Q: An arginine on a target helix pairs with two binder glutamates at once. The target is the mannitol/fructose-specific IIA component (Ntr-type) of a Sphaerochaeta phosphotransferase system.

Target: MAGICDLLDKQCILLDMDCQDLQQILKSLLTTISEAHPQQAPAPMMEKVLTNPGFSTVCMGFGCAISHARCTEMKKTFIAVARLSPPLDLGADDKLPVALFFLLVGPQSSPLFHIKILSRIARLLHASEFRKGLLQAKTSEDFHQLICNKEQ

Starting 89-residue minibinder: NDDREKRLKRNDEEGDEQLERALERMEEQAEEIEREFEEVLKDGDDGDEGGKELRREIDKLIDELDERFEMLLKRMFFLQAAEQARRRQ

Here is the predicted structure of the unmutated complex.
Amino acid sequence: MAGICDLLDKQCILLDMDCQDLQQILKSLLTTISEAHPQQAPAPMMEKVLTNPGFSTVCMGFGCAISHARCTEMKKTFIAVARLSPPLDLGADDKLPVALFFLLVGPQSSPLFHIKILSRIARLLHASEFRKGLLQAKTSEDFHQLICNKEQ
Amino acid sequence: NDDREKRLKRNDEEGDEQLERALERMEEQAEEIEREFEEVLKDGDDGDEGGKELRREIDKLIDELDERFEMLLKRMFFLQAAEQARRRQ
């Protein structure tokens, strides 16, 4: 079964992004998915994700947030992540601004896989040393390798 | 002091185990939905009014599952944040 390491293309890791609001984060992440995977996640499909009423964002705390959506037309699952600099206040319960923002989009037909990937992301981000490592990674390659190593 | 730290560590381990079980239950619920409704989820049956109603009910179950998962995520990190605040005292 594919994990975060396989579903997250290095092109879809955007480091040190200066975003003014949630919509800028989401547009950047959906755009990088469509650029990395134009045949499987074409831009018109990704733009529809922004208007999907089932689209949801959760601020988990400790500077982490995840947005996720399901799309009937999608046949594969994609992950993208932004590291925000400066961190952005998105109303987290612990009042910390968000520095690590994950996006998960995938097919409506795979509810088990969707929940399993969400669970894996949450478990990785629960480890404080891992969060610190992601915040300190110098390149998207290093960021990606940290995720792949932790998932092993 | 040391006795307080030992009690806090034990509480962290119990909280992590409860959270892990809750995550496993969420995965089991998702698996059940997928298994029971595999054909509707993959093919998008729109042949008659009964099929369309079933599709909408399945989508609602999936939405409810997502909402429960999101509440679990907030609780998961809340427990960790509260523990770290106590350790600084």

How are edits to the binder judged?

A: Each candidate is compared with the parent, the best design so far. Structures and outcomes alike are computed, not measured.

Q: What does Glu34Trp/Phe69Trp do to binding? Glu34 touches target Pro111 and Leu112; Phe69 touches target Ile115, Leu118 and Ser119.

A: Predicted binding is greatly reduced. No reliable complex emerges; tryptophan may be too bulky at either site.

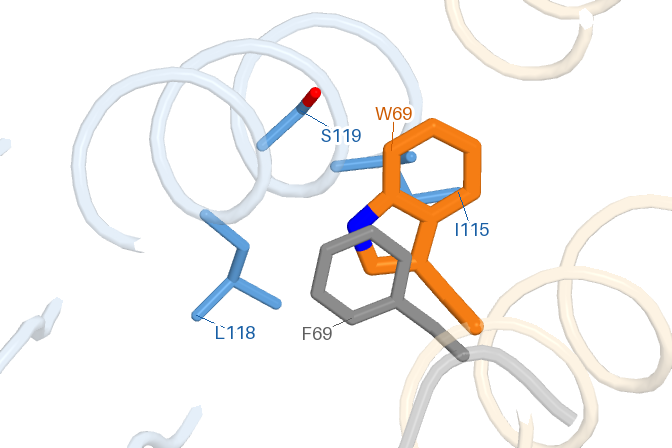
Phe69Trp, old side chain gray and new orange, with target Ile115, Leu118 and Ser119 in blue. In every panel, a dashed line is a polar contact in that particular model; some don't hold up in repeat predictions, and the text doesn't count them.

Q: Is Asp66His/Gln84Ile worth synthesizing for tighter binding? Asp66 touches target His68 and pairs with Arg70; Gln84 meets target Phe62.

A: No, it is predicted to bind worse. His66 touches target His68 and Ile115, Ile84 has no steady partner, and the binder shifts, perhaps because nothing replaces the salt bridge.

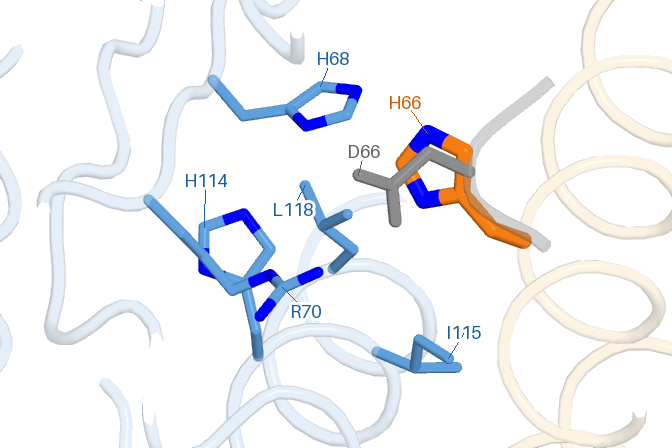
Asp66His with target His68, Arg70 and Ile115.

Q: Is Glu27Leu/Glu34Gln a better binder than the parent? Glu27 touches target Lys116 and pairs with Arg123; Glu34 meets target Pro111 and Leu112.

A: No, it is modelled as far poorer, with no dependable placement. Removing two negative charges beside a positive target helix may be responsible.

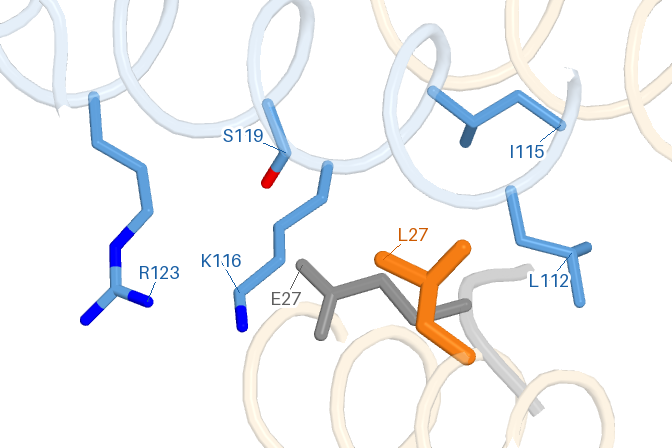
Glu27Leu with target Lys116 and Arg123.

Q: What follows from Glu20Asp/Asp66His? The old residues form salt bridges with target Arg123 and Arg70, respectively.

A: Reduced predicted binding. Asp20 keeps its bridge, but His66 only grazes the target and the binder shifts. Histidine again seems a poor fit, though it is never tested alone.

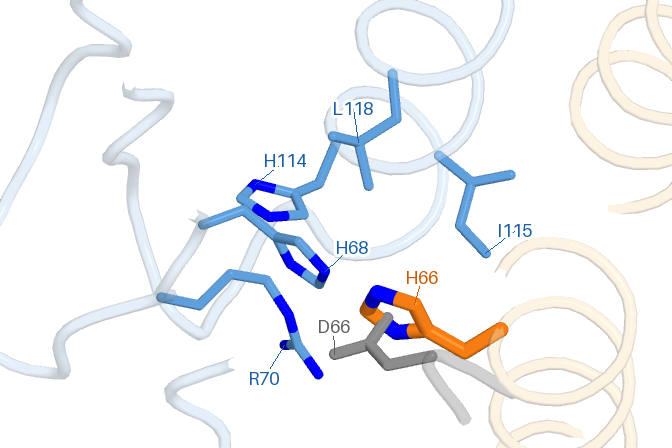
Asp66His with target His68, Arg70 and His114.

Q: Is Glu20Gln/Ile62Glu worth making? Glu20 pairs with target Arg123; Ile62 rests against target Arg70 and Pro111.

A: No, expected binding is far worse, and the complex is uncertain. Losing a charge pair while putting a charge into a hydrophobic contact could explain it.

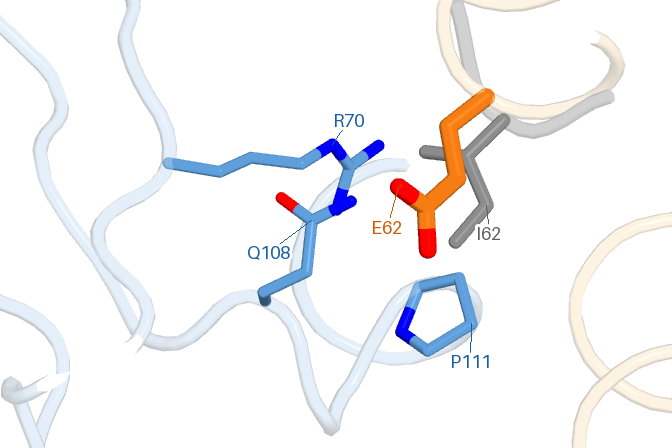
Ile62Glu, overlaid on the parent's pose, with target Arg70, Gln108 and Pro111.

Q: Does Glu27Leu/Met76Ile beat the parent? Glu27 meets target Lys116 and Arg123; Met76 meets target Ala122 and His126.

A: No, it is predicted to be far poorer, with no settled position. Leucine cannot form a salt bridge, and branched isoleucine may lack methionine's reach.

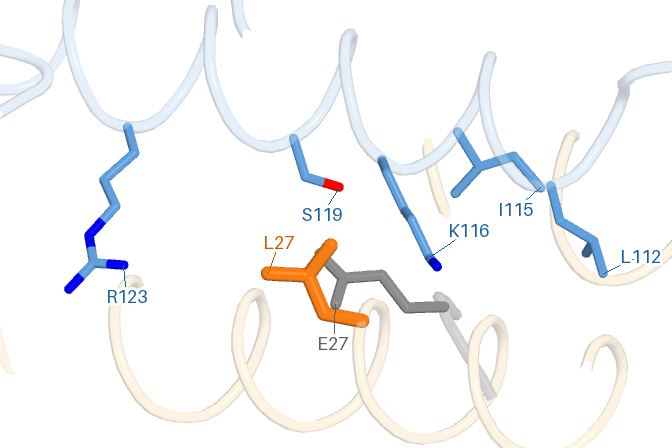
Glu27Leu with target Ile115, Lys116 and Arg123.

Q: How does Asp16Pro/Met76Leu/Phe77Leu affect binding? Asp16 grazes target His126, Met76 touches it, and Phe77 lies among target Met60, Gly61, Phe62, Leu125 and His126.

A: Computed binding falls sharply, leaving no trustworthy contacts. Proline may disrupt the binder's first helix, and leucine may underfill the phenylalanine's space.

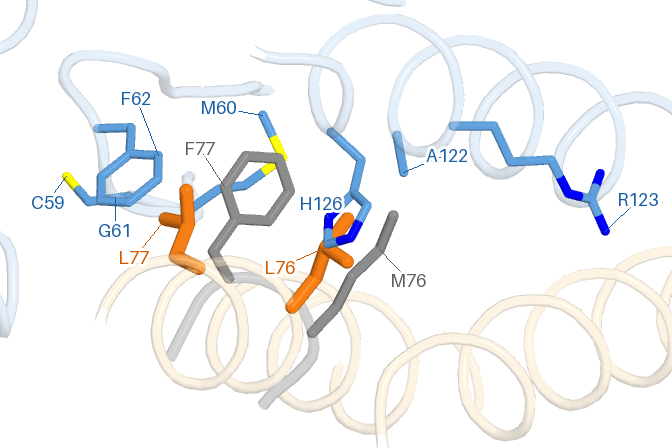
Phe77Leu and Met76Leu, overlaid on the parent's pose, with target Met60, Phe62 and His126.

Q: Does Asp66Ile/Met76Trp merit synthesis? Asp66 meets target His68 and Arg70; Met76 meets target Ala122 and His126.

A: Likely yes: predicted binding improves, and it becomes the parent. Ile66 lies against target Arg70 and Ile115, while Trp76 spans target Ala122, Arg123 and His126. Binder Asp63 takes over the salt bridge to target Arg70. Broader hydrophobic contact probably helps, though neither edit can be credited alone.

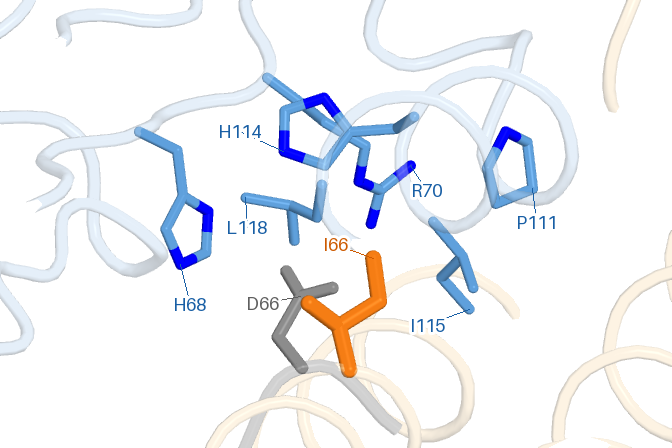
Asp66Ile with target His68, Arg70 and Ile115.

Q: Is Glu20Tyr/Leu41Phe/Lys74Arg better than this parent? Glu20 pairs with target Arg123, Leu41 grazes target Ser109, and Lys74 touches target Val58 and Met60 while pairing with Asp93.

A: No, it is modelled as far poorer. Tyr20 touches target Arg123, Phe41 has no steady partner, and Arg74 only skims the surface. The binder shifts, plausibly because both salt bridges go.

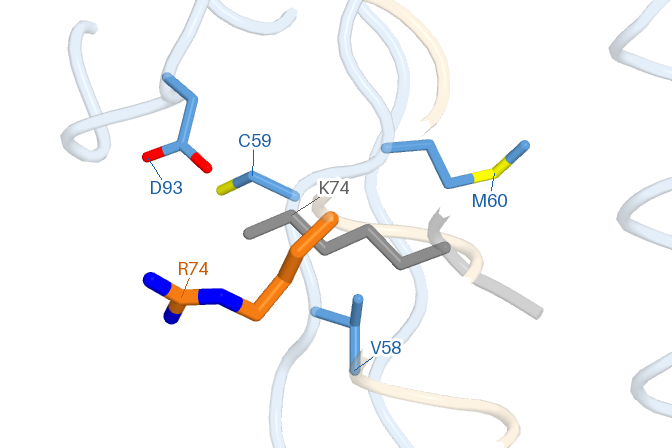
Lys74Arg with target Val58, Met60 and Asp93.

Q: What is the consequence of Phe77Asp/Ala81Pro? Both old residues touch target Phe62 and His126, with Phe77 also reaching target Met60, Cys64, Ala122 and Leu125.

A: Greatly reduced predicted binding. Neither new residue holds a contact, and the binder moves. Aspartate probably resists this hydrophobic pocket, while proline may distort the second helix.

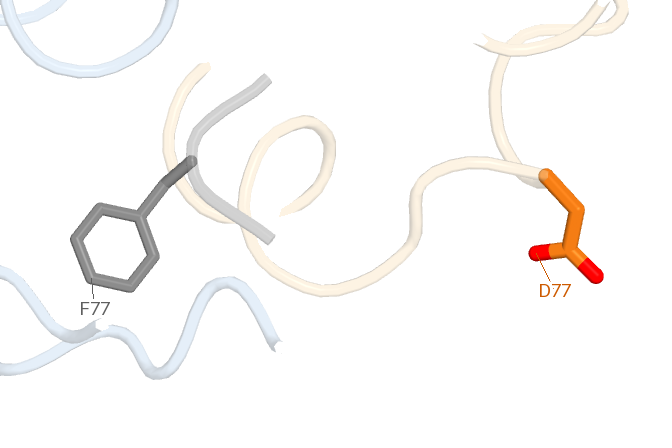
Phe77Asp, with the parent overlaid on the candidate's pose.

Q: Would Glu31Asp/Asp63Thr/Gln84Ile be worth making? Glu31 touches target Leu112, Asp63 pairs with target Arg70, and Gln84 touches target Ala127 and hydrogen-bonds to the Ser128 backbone.

A: No, expected binding is worse. Asp31 keeps its partner, Thr63 has no steady one, and Ile84 meets target Phe62. The lost polar interactions seem to go uncompensated.

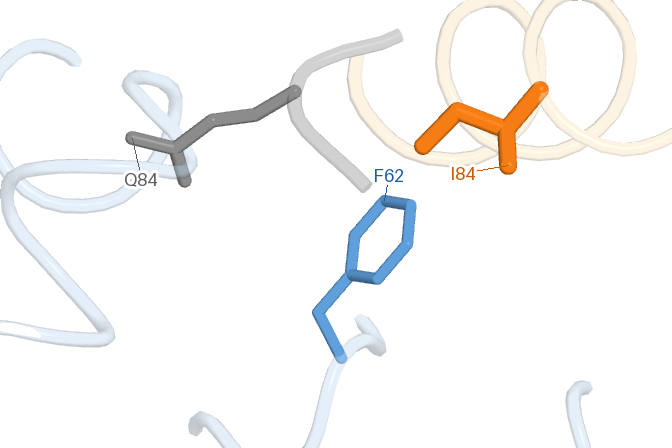
Gln84Ile with target Phe62, the parent overlaid on the candidate's pose.

Q: Does Glu27Gln/Leu73Trp/Lys74Tyr improve on the parent? Glu27 grazes the target helix, Leu73 sits against target Leu118, Ser119 and Ala122, and Lys74 pairs with target Asp93.

A: No, it is predicted to be far poorer, with no convincing complex. Tryptophan may overcrowd the interface, and tyrosine cannot keep the salt bridge.

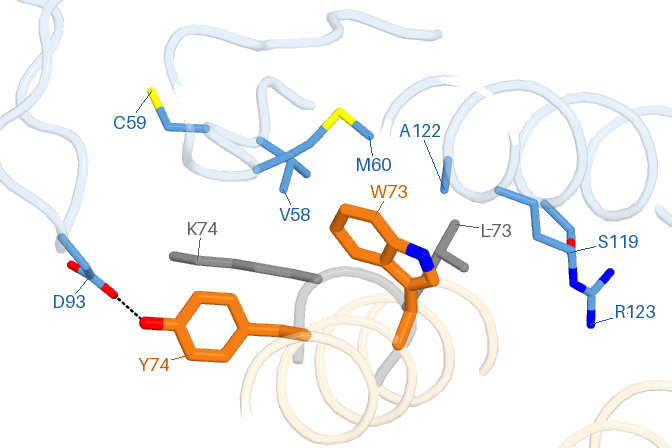
Leu73Trp and Lys74Tyr with target Val58, Asp93 and Ala122.

Q: What does Asp59Asn/Asp63Ile do? Asp59 touches target Gln108; Asp63 pairs with target Arg70.

A: Predicted binding is enhanced, making this the parent. Asn59 hydrogen-bonds to target Arg70 and Gln108, and Ile63 rests on the target loop at Pro53 and Gly54. Together these apparently outweigh the lost salt bridge.

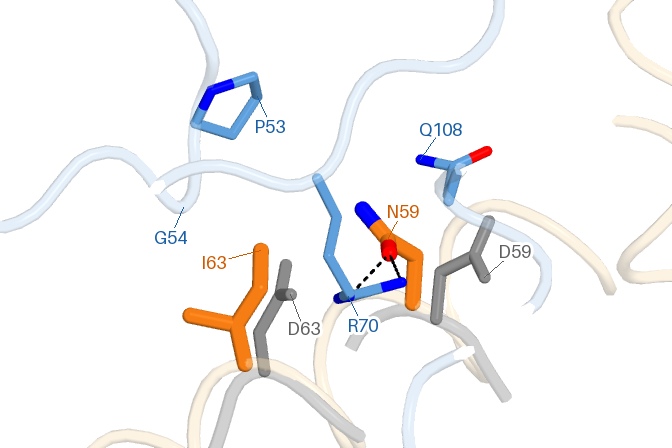
Asp59Asn and Asp63Ile with target Pro53, Gly54, Arg70 and Gln108.

Q: Is Glu31Asp/Phe69Leu worth synthesizing? Glu31 touches target Leu112; Phe69 covers target Ile115 and Ser119.

A: No, computed binding is far worse. The binder shifts, Asp31 pairing with target Lys116 and Leu69 meeting target Leu118, while binder Glu34 loses its hold on target Pro111 and the Leu112 backbone. Phenylalanine's shape may help keep the helices aligned.

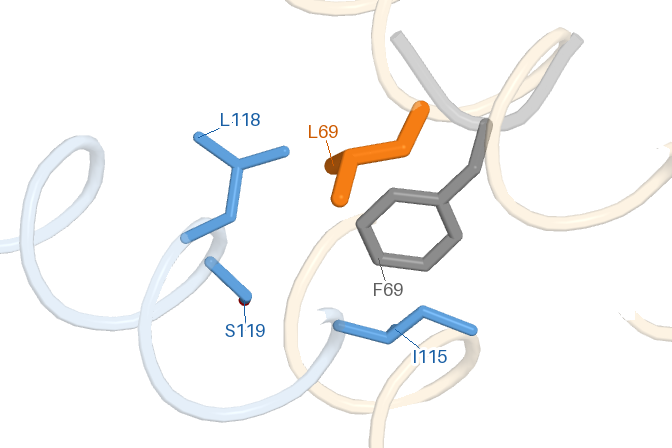
Phe69Leu with target Ile115, Leu118 and Ser119.

Q: Is Asp16Gly/Gly51Ala/Glu70Met better than the parent? Asp16 and Gly51 lack steady target contacts; Glu70 hydrogen-bonds to target Ser56 and His68 and touches Val58.

A: Yes, it is the better predicted binder, and the edits are kept. Met70 lies against target Val58 and Leu118, suggesting this spot suits a nonpolar chain. Gly16 and Ala51 have no steady partners, so contacts cannot explain any share they have.

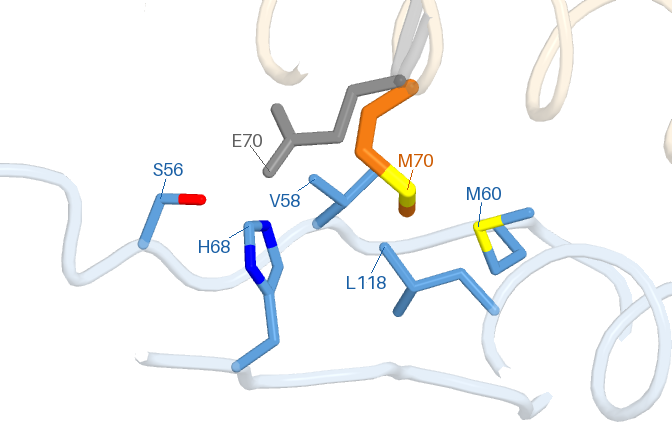
Glu70Met with target Ser56, Val58, His68 and Leu118.

Q: Which design is best overall?

A: The one carrying Asp16Gly/Gly51Ala/Asp59Asn/Asp63Ile/Asp66Ile/Glu70Met/Met76Trp. It is predicted to bind far better than the start, with a confidently modelled interface.

Its sequence: NDDREKRLKRNDEEGGEQLERALERMEEQAEEIEREFEEVLKDGDDGDEGAKELRREINKLIIELIERFMMLLKRWFFLQAAEQARRRQ

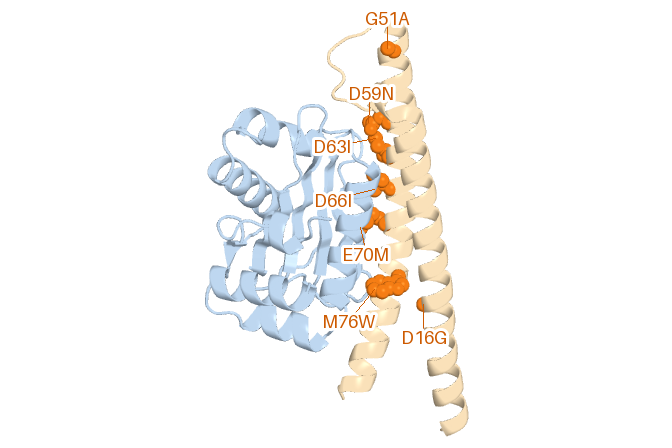
The final complex, target pale blue and binder pale orange, with side chains that differ from the start as orange spheres.

Q: What does this target want from a binder?

A: The predictions favor a largely hydrophobic face on the binder's second helix: isoleucines at 62, 63 and 66 around target Arg70 and the nearby loop, Phe69, Met70 and Leu73 along the target helix, and aromatic Trp76 and Phe77 near target His126.

They favor polar partners around that face: binder Glu20 for target Arg123, binder Glu34 for the target Leu112 backbone, binder Asn59 for target Arg70 and Gln108, and binder Lys74 for target Asp93.

They disfavor candidates with helix prolines, acids at binder positions 62 or 77, a resized Phe69, tryptophan at 73, or salt bridges surrendered without compensating contacts. Since the edits always come in groups, each single-position preference remains an inference.